# A nanobody against an Actinomycetes DUF4333 protein

## The starting design

The target is a DUF4333 domain-containing protein from Actinomycetes, possibly a single domain of it. All structures and binding changes described here are computational predictions, not observations.

Target sequence: MSADSLEDQLADALEKDVGQRPDKVECSGDLEGEVGAEQRCSLTAGPDELGVDVTVTEVDGTDVDFDYVVDQMP

Starting nanobody: QVQLQESGGGLVQAGGSLRLSCAASGTTLRFFAVGWYRQAPGKEREFVAAIYANGNTDYADSVKGRFTISRDNAKNTVYLQMNSLKPEDTAVYYCAVSRYSRSGSSEPEYWGQGTQVTVSS

Co-folded model of the target and the binder:
């Protein structure tokens, strides 16, 4: 999954889960399509900049499911 | 940089009510899990209630139906409404912030200073 696609999908997931789309999501690179693959991203929401760790939880063909953890460090 | 300030504690008679507040600075609470914990003298700190970024809540069995956790994102504050208070609810109450994941909660990373709740019979 490309960084751009990950950024969009992460923003969609946050909007769905939290009820508010972040102003910006930036990821450090691509997300490999294998369970346990990780990527570091950041989000911007108003005056706050937060870190996000992404981990692949399931792969089904071309579909990649992930979990994320939001923290205080972008 | 994250700071949590509890308030609303005090002395109340059994059967009474209190509302605790936890105001945060240095972050927005919207993307995190926020919980209340309590510690009575000579006991370990125990979980009371949590509210997650997705709005789901969780309660210890001992407080279900009596306590309600809620969040006001505009005020960056989490509340614990405590009704039908009992002497065994006497403790220092702490709010804490945890990282939120879609699959669950992590251990708390930031703690407030605590507010005393005393319930007399």
């Amino acid at each position: 999954m490309s960084a751009d696609s990950l950024e969009d999908q992460l923003a969609d997931a946050l909007e769905k889960d939290v009820g508010q789309r972040p102003d910006k999501v930036e990821c450090s690179g691509d997300l490999e399509g294998e369970v346990g693959a990780e990527q570091r991203c950041s989000l911007t929401a108003g005056p706050d900049e937060l870190g996000v760790d992404v981990t692949v939880t399931e792969v089904d063909g071309t579909d990649v499911d992930f979990d994320y953890v939001v923290d205080q460090m972008p | 940089q994250v700071q949590l300030q509890e308030s609303g504690g005090g002395l109340v008679q059994a059967g009474g009510s209190l509302r605790l507040s936890c105001a945060a600075s240095g972050t927005t609470l919207r993307f995190f899990a926020v919980g209340w914990y309590r510690q009575a003298p000579g006991k370990e700190r125990e979980f009371v209630a949590a509210i997650y970024a997705n709005g789901n809540t969780d309660y210890a069995d001992s407080v279900k139906g009596r306590f309600t956790i809620s969040r006001d994102n505009a005020k960056n504050t989490v509340y614990l409404q405590m009704n039908s208070l009992k002497p065994e609810d006497t403790a220092v109450y702490y709010c804490a912030v945890s990282r939120y994941s879609r699959s669950g909660s992590s251990e708390p990373e930031y703690w407030g200073q605590g507010t005393q709740v005393t319930v007399s019979s």

Numbering runs sequentially along each chain, without an antibody numbering scheme. The nanobody grips mainly through two loops. In CDR1, Phe31 and Phe32 cover a hydrophobic patch that includes the target's Val18, Leu43, Leu50 and Val70. CDR3 runs along the target strand bearing Asp67 to Asp71, with Tyr100 hydrogen-bonded to it backbone to backbone, while Arg102 forms a salt bridge to Asp17 on a target helix. Each mutant is made from, and compared with, the current lead, the best design so far.

## CDR1 and CDR3 along the target strand

F32N replaces the CDR1 ring that rests on the target's Leu50, Val70, Asp71 and Gln72. Swapped into the current lead, it is predicted to impair binding. No reliable pose emerges. Asparagine may be too polar to replace the ring's packing and too short to reach a hydrogen-bond partner.

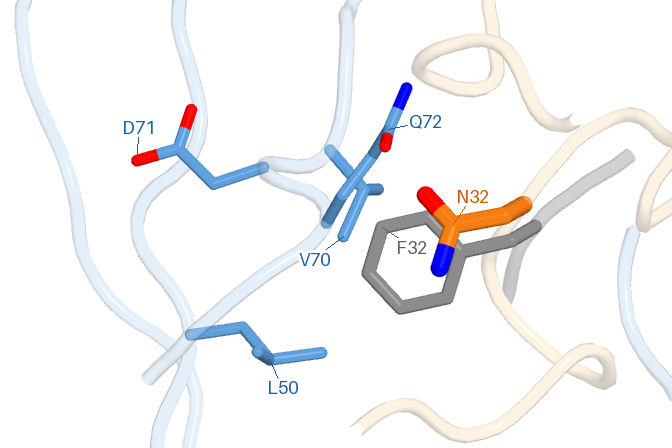
F32N beside target Leu50, Val70, Asp71 and Gln72, with the old side chain gray, the new one orange and target residues blue. In every panel, a dashed line is a polar contact in that particular model; the discussion ignores those that don't recur across predictions.

Y100V alters the CDR3 residue whose backbone pairs with target Val70. The mutant is predicted to bind less strongly, and its placement is uncertain. Valine could make the same backbone bond, which suggests that the tyrosine side chain contributes something of its own.

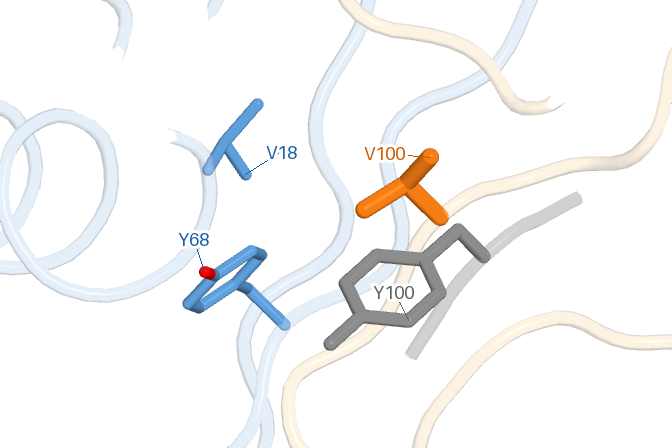
Y100V with target Val18 and Tyr68.

S101F enlarges the next residue, a serine that only grazes the target's Asp67, Tyr68 and Val69. Its predicted binding falls far below the current lead's, with no dependable pose. Light contact need not mean spare room, and a ring may not fit this close to the strand.

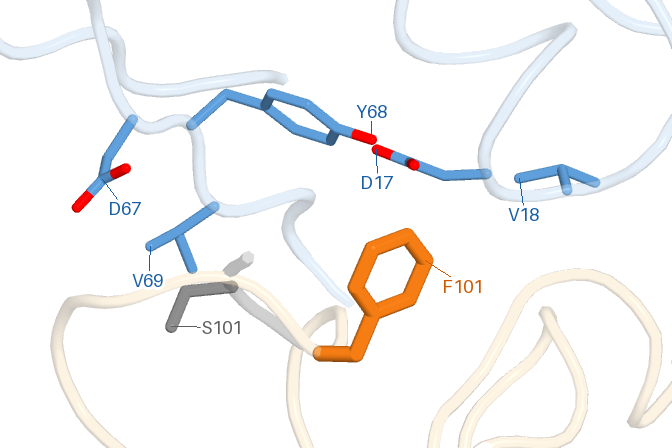
S101F with target Asp17, Val18 and Asp67 to Val69.

F32Q returns to the ring lying on target Leu50, Val70, Asp71 and Gln72. With this mutation, binding is expected to strengthen, and the mutant becomes the current lead. Gln32 packs on target Gln72 and hydrogen-bonds to the backbone of Asp71, while the binder's Thr28 and Arg30 gain polar contacts with target Asp48. Being longer than asparagine, glutamine plausibly reaches that backbone, and being slimmer than phenylalanine, it may let the loop settle.

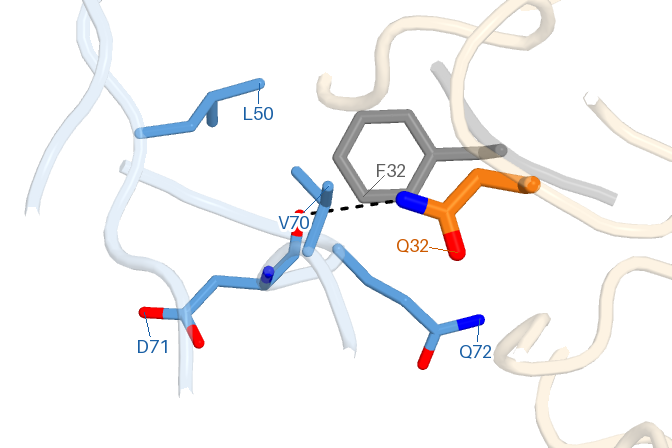
F32Q with target Leu50, Val70, Asp71 and Gln72.

## Across the CDR3 loop

S98K lengthens a serine near the base of CDR3 that just brushes target Gln72. It is a predicted setback for binding. The mutant cannot be placed with confidence, so any cause, such as crowding by the long charged chain, is a guess.

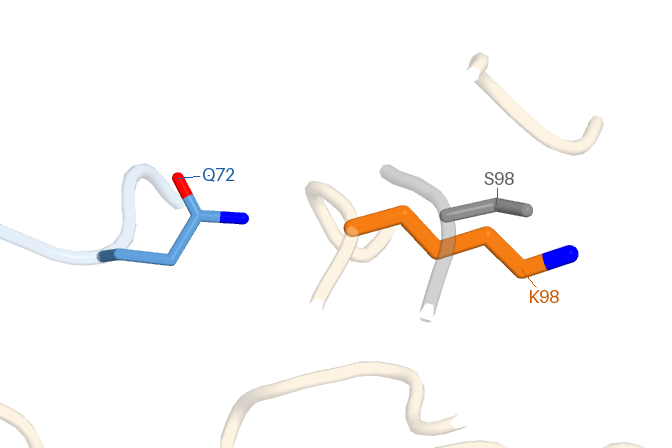
S98K beside target Gln72.

S106Y changes a serine with no lasting target contact. The prediction is strongly favorable to binding, and this mutant, which keeps Gln32, becomes the current lead. Tyr106 packs on target Val69, so the ring probably adds hydrophobic contact that serine could not reach. CDR1 also shifts: Arg30 trades its salt bridge with target Asp48 for a hydrogen bond to the backbone of target Val18.

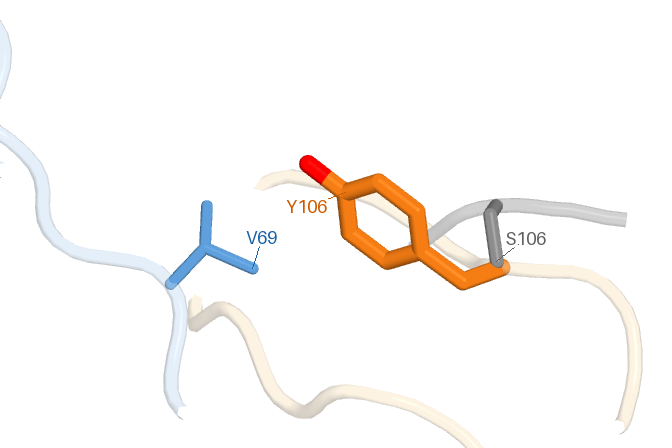
S106Y beside target Val69.

S105P alters the neighboring serine, which also makes no steady contact. In the current lead, the change is predicted to impair binding severely. Pro105 stays clear of the target too, but the binder's Ala53 and Asn54 lose their packing on target Val18 and Asp17. Proline restricts the backbone, and a reshaped loop may shift the whole nanobody.

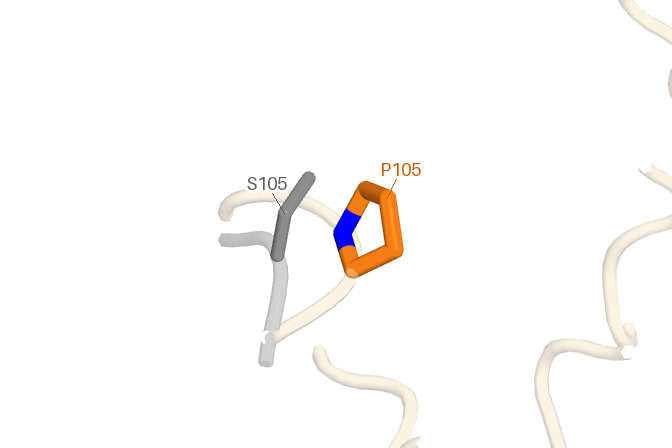
Close-up of S105P, with no target residue near enough to be drawn.

E109D shortens an acidic CDR3 residue at the fringe of target Gln72. The mutant is computed to bind about as strongly, so the lead keeps glutamate. Asp109 packs on that glutamine, but the charge is unchanged and the extra contact seems to count for little.

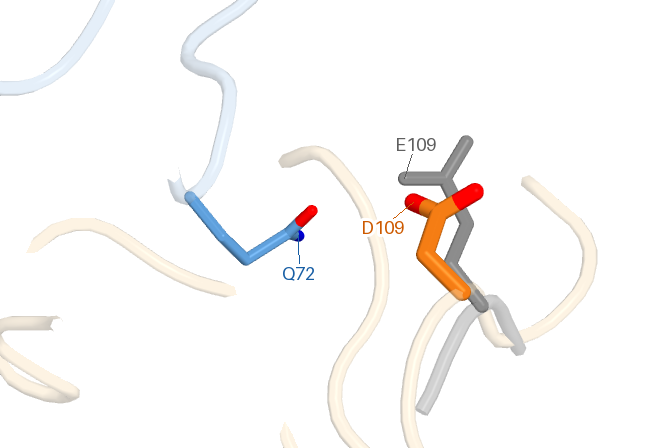
E109D beside target Gln72.

Y100R replaces a tyrosine that, in the current lead, hydrogen-bonds to target Asp17 and packs on Asp17 and Tyr68, besides pairing with the Val70 backbone. The mutant's modelled binding trails the lead's by a wide margin, and no trustworthy pose is found. The nearby aspartate might seem to invite arginine, but charge apparently cannot stand in for the phenol ring.

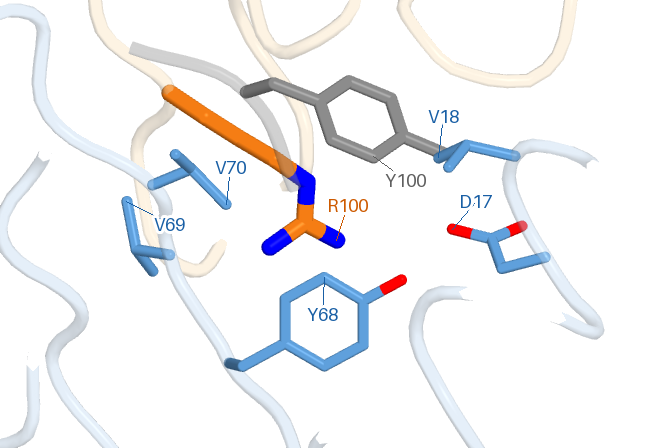
Y100R, laid onto the earlier design's pose, with target Asp17, Val18 and Tyr68 to Val70.

S103R changes a serine that hydrogen-bonds to target Asp67. Binding is expected to stay about the same, and the mutation is not kept. Arg103 packs on Asp67 and forms a salt bridge with it, while the binder's Tyr100 loses its packing on target Asp17. Exchanging one polar contact for another may gain little, since charged groups must shed water to pair.

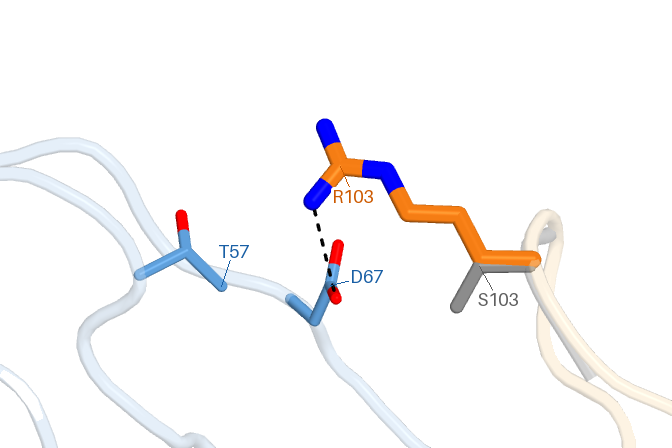
S103R with target Thr57 and Asp67.

## Between the target helix and strand

A53G removes the CDR2 methyl group that rests on target Val18. It is predicted to be a major setback for binding. Gly53 hardly reaches the helix, and the binder's Arg30 and Tyr100 lose their hydrogen bonds to the target's Val18 backbone and Asp17, respectively. The methyl probably helps seat the nanobody, and glycine may also loosen the loop.

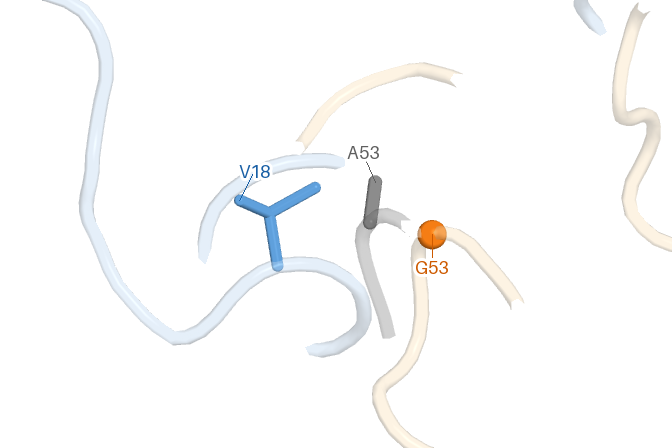
A53G beside target Val18.

S101T adds a methyl to a CDR3 serine that now hydrogen-bonds to the backbone of target Tyr68. The modelled effect is highly unfavorable to binding. Thr101 packs on target Val69 without making that bond, and the binder's Tyr100 and Asn54 lose contacts with target Asp17. The hydroxyl is still present, so the added branch is the likely culprit.

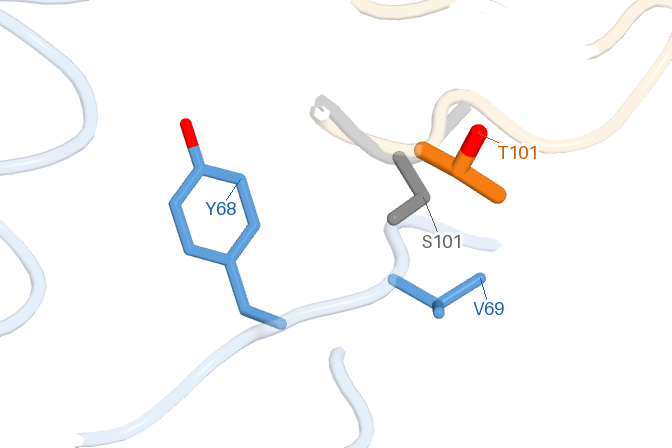
S101T with target Tyr68 and Val69.

Y100L puts an aliphatic chain in place of the ring that touches target Asp17 and Tyr68. The swap is predicted to impair binding sharply and yields no convincing pose. Together with the valine and arginine mutants, it suggests that this site wants tyrosine's flat shape, its hydroxyl, or both.

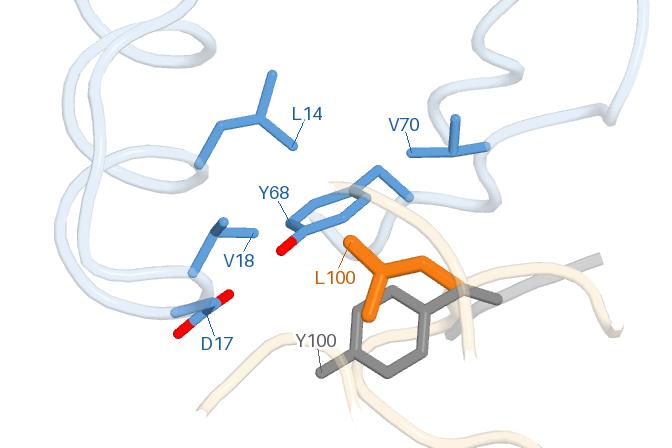
Y100L with target Leu14, Asp17, Val18, Tyr68 and Val70.

S101V removes the hydroxyl of the serine bonded to target Tyr68 and adds a branch. The mutant is expected to bind far less strongly. Val101 packs on Tyr68, but the binder's Thr27 and Val2 let go of target Gln72 and Met73, respectively. As with phenylalanine and threonine, extra bulk here seems to disturb the fit.

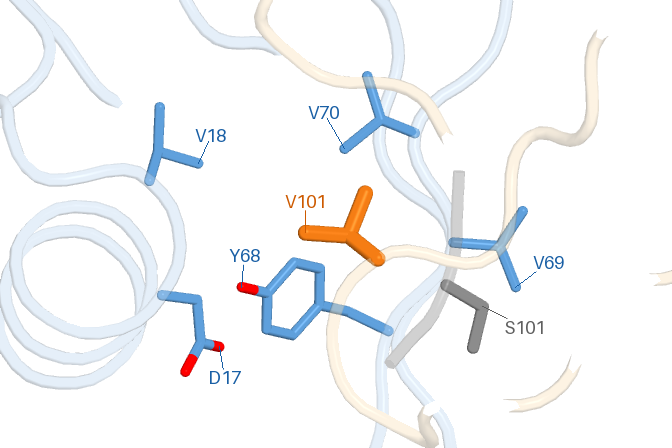
S101V with target Asp17, Val18 and Tyr68 to Val70.

## Around target Gln72 and Val18

Q32L replaces the CDR1 glutamine that hydrogen-bonds to target Gln72 and the Asp71 backbone. Its predicted binding surpasses the current lead's, and it takes over, with Tyr106 retained. Leu32 packs on the target's Leu50, Val70, Asp71 and Gln72, as phenylalanine once did, and the binder's Val97 gains a backbone hydrogen bond to Gln72. Leucine plausibly restores hydrophobic contact without the bulk of a ring.

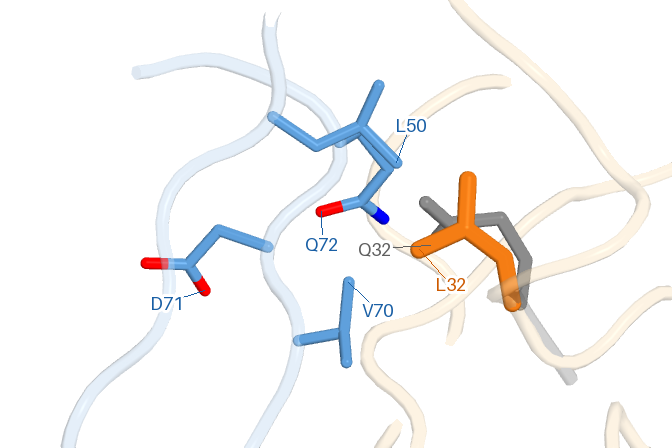
Q32L with target Leu50, Val70, Asp71 and Gln72.

G26S adds a side chain to a CDR1 glycine that skims target Asp48, Gln72 and Met73. With it, binding is expected to weaken. Ser26 makes no firm contact, and the binder's Thr27 loses its hydrogen bond to the target's Gln72 backbone. Glycine may permit a loop shape that supports this bond.

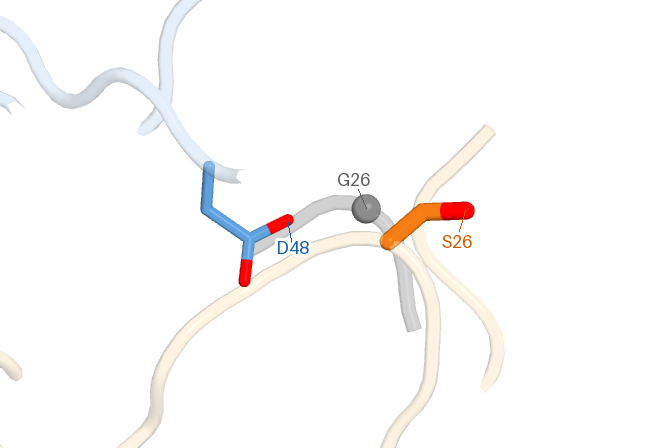
G26S beside target Asp48.

Y110F removes the hydroxyl from a CDR3 tyrosine lying against target Gln72. For predicted binding it is a wash, and the lead keeps tyrosine. Phe110 still packs on Gln72 and also touches target Met73, so the hydroxyl appears dispensable.

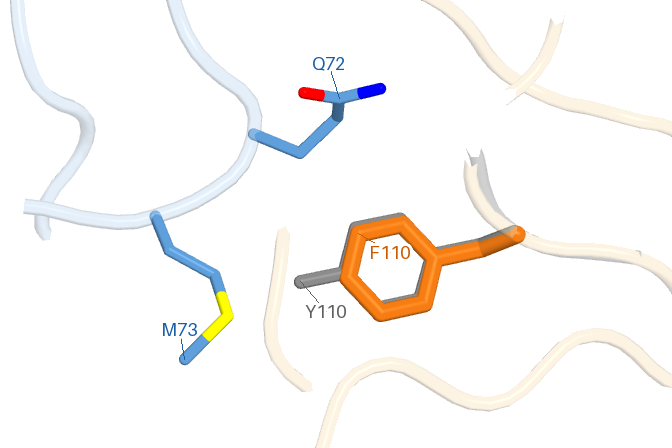
Y110F with target Gln72 and Met73.

A53K puts a long, charged chain where the CDR2 alanine meets target Val18. The computed effect on binding is very unfavorable, and the pose is unresolved. Taken with the glycine mutant, this points to a snug hydrophobic spot that suits a methyl group.

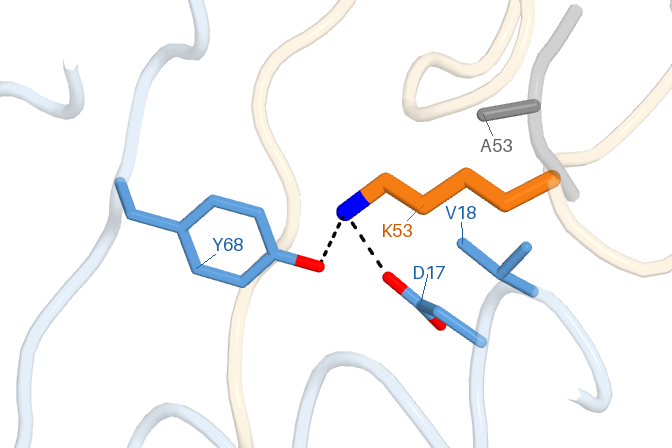
A53K with target Asp17, Val18 and Tyr68.

L32W enlarges the leucine seated on target Leu50, Val70, Asp71 and Gln72. Swapped into the current lead, it is predicted to impair binding greatly. No credible pose results, and the indole probably overfills a site better suited to medium-sized side chains.

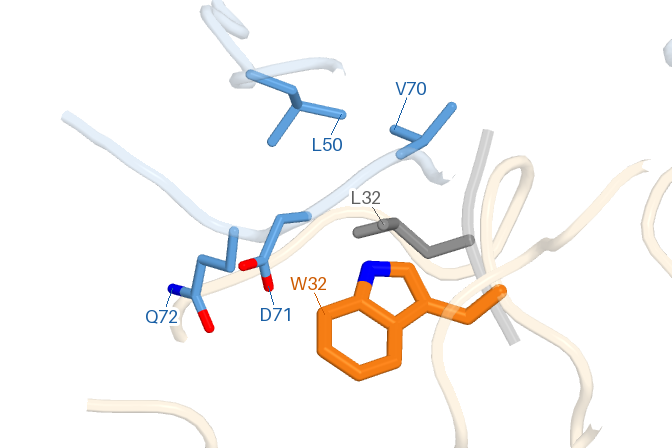
L32W with target Leu50, Val70, Asp71 and Gln72.

## What the target wants

The best design overall differs from the start by F32L, reached by way of glutamine, and S106Y. It is predicted to bind far better than the starting nanobody, through a confidently modelled interface.

Final nanobody: QVQLQESGGGLVQAGGSLRLSCAASGTTLRFLAVGWYRQAPGKEREFVAAIYANGNTDYADSVKGRFTISRDNAKNTVYLQMNSLKPEDTAVYYCAVSRYSRSGSYEPEYWGQGTQVTVSS

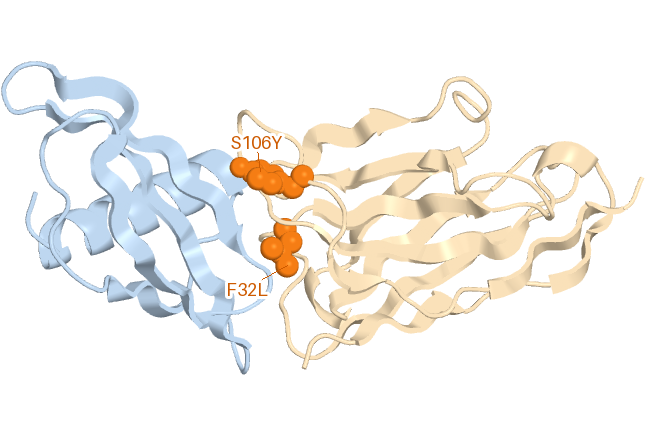
The whole final complex, with the target pale blue, the binder pale orange and the side chains that differ from the start as orange spheres.

The predictions favor a binder that covers the target's hydrophobic surface with side chains of well-matched size. Binder position 32 does best with leucine against target Leu50 and Val70. Glutamine also serves there, whereas asparagine and tryptophan fare poorly. Position 106 benefits from tyrosine reaching target Val69, and position 53 prefers alanine against target Val18. The binder's Phe31 covers target Val18, Leu43 and Ala45, though no mutant tests it.

Along the target strand, the predictions favor tyrosine at binder position 100, packed on target Tyr68 and backbone-paired with Val70, followed by a small, unbranched serine at 101. The binder's Arg99 and Arg102, also untested, form salt bridges with target Asp71 and Asp67. Positions 103, 109 and 110 tolerate the substitutions tried without clear gain.

The changes to avoid, by these predictions, are added bulk at binder position 101, loss of Tyr100 or Ala53, lysine at 98, and mutations likely to restrict the loop backbone, such as proline at 105 or serine in place of Gly26.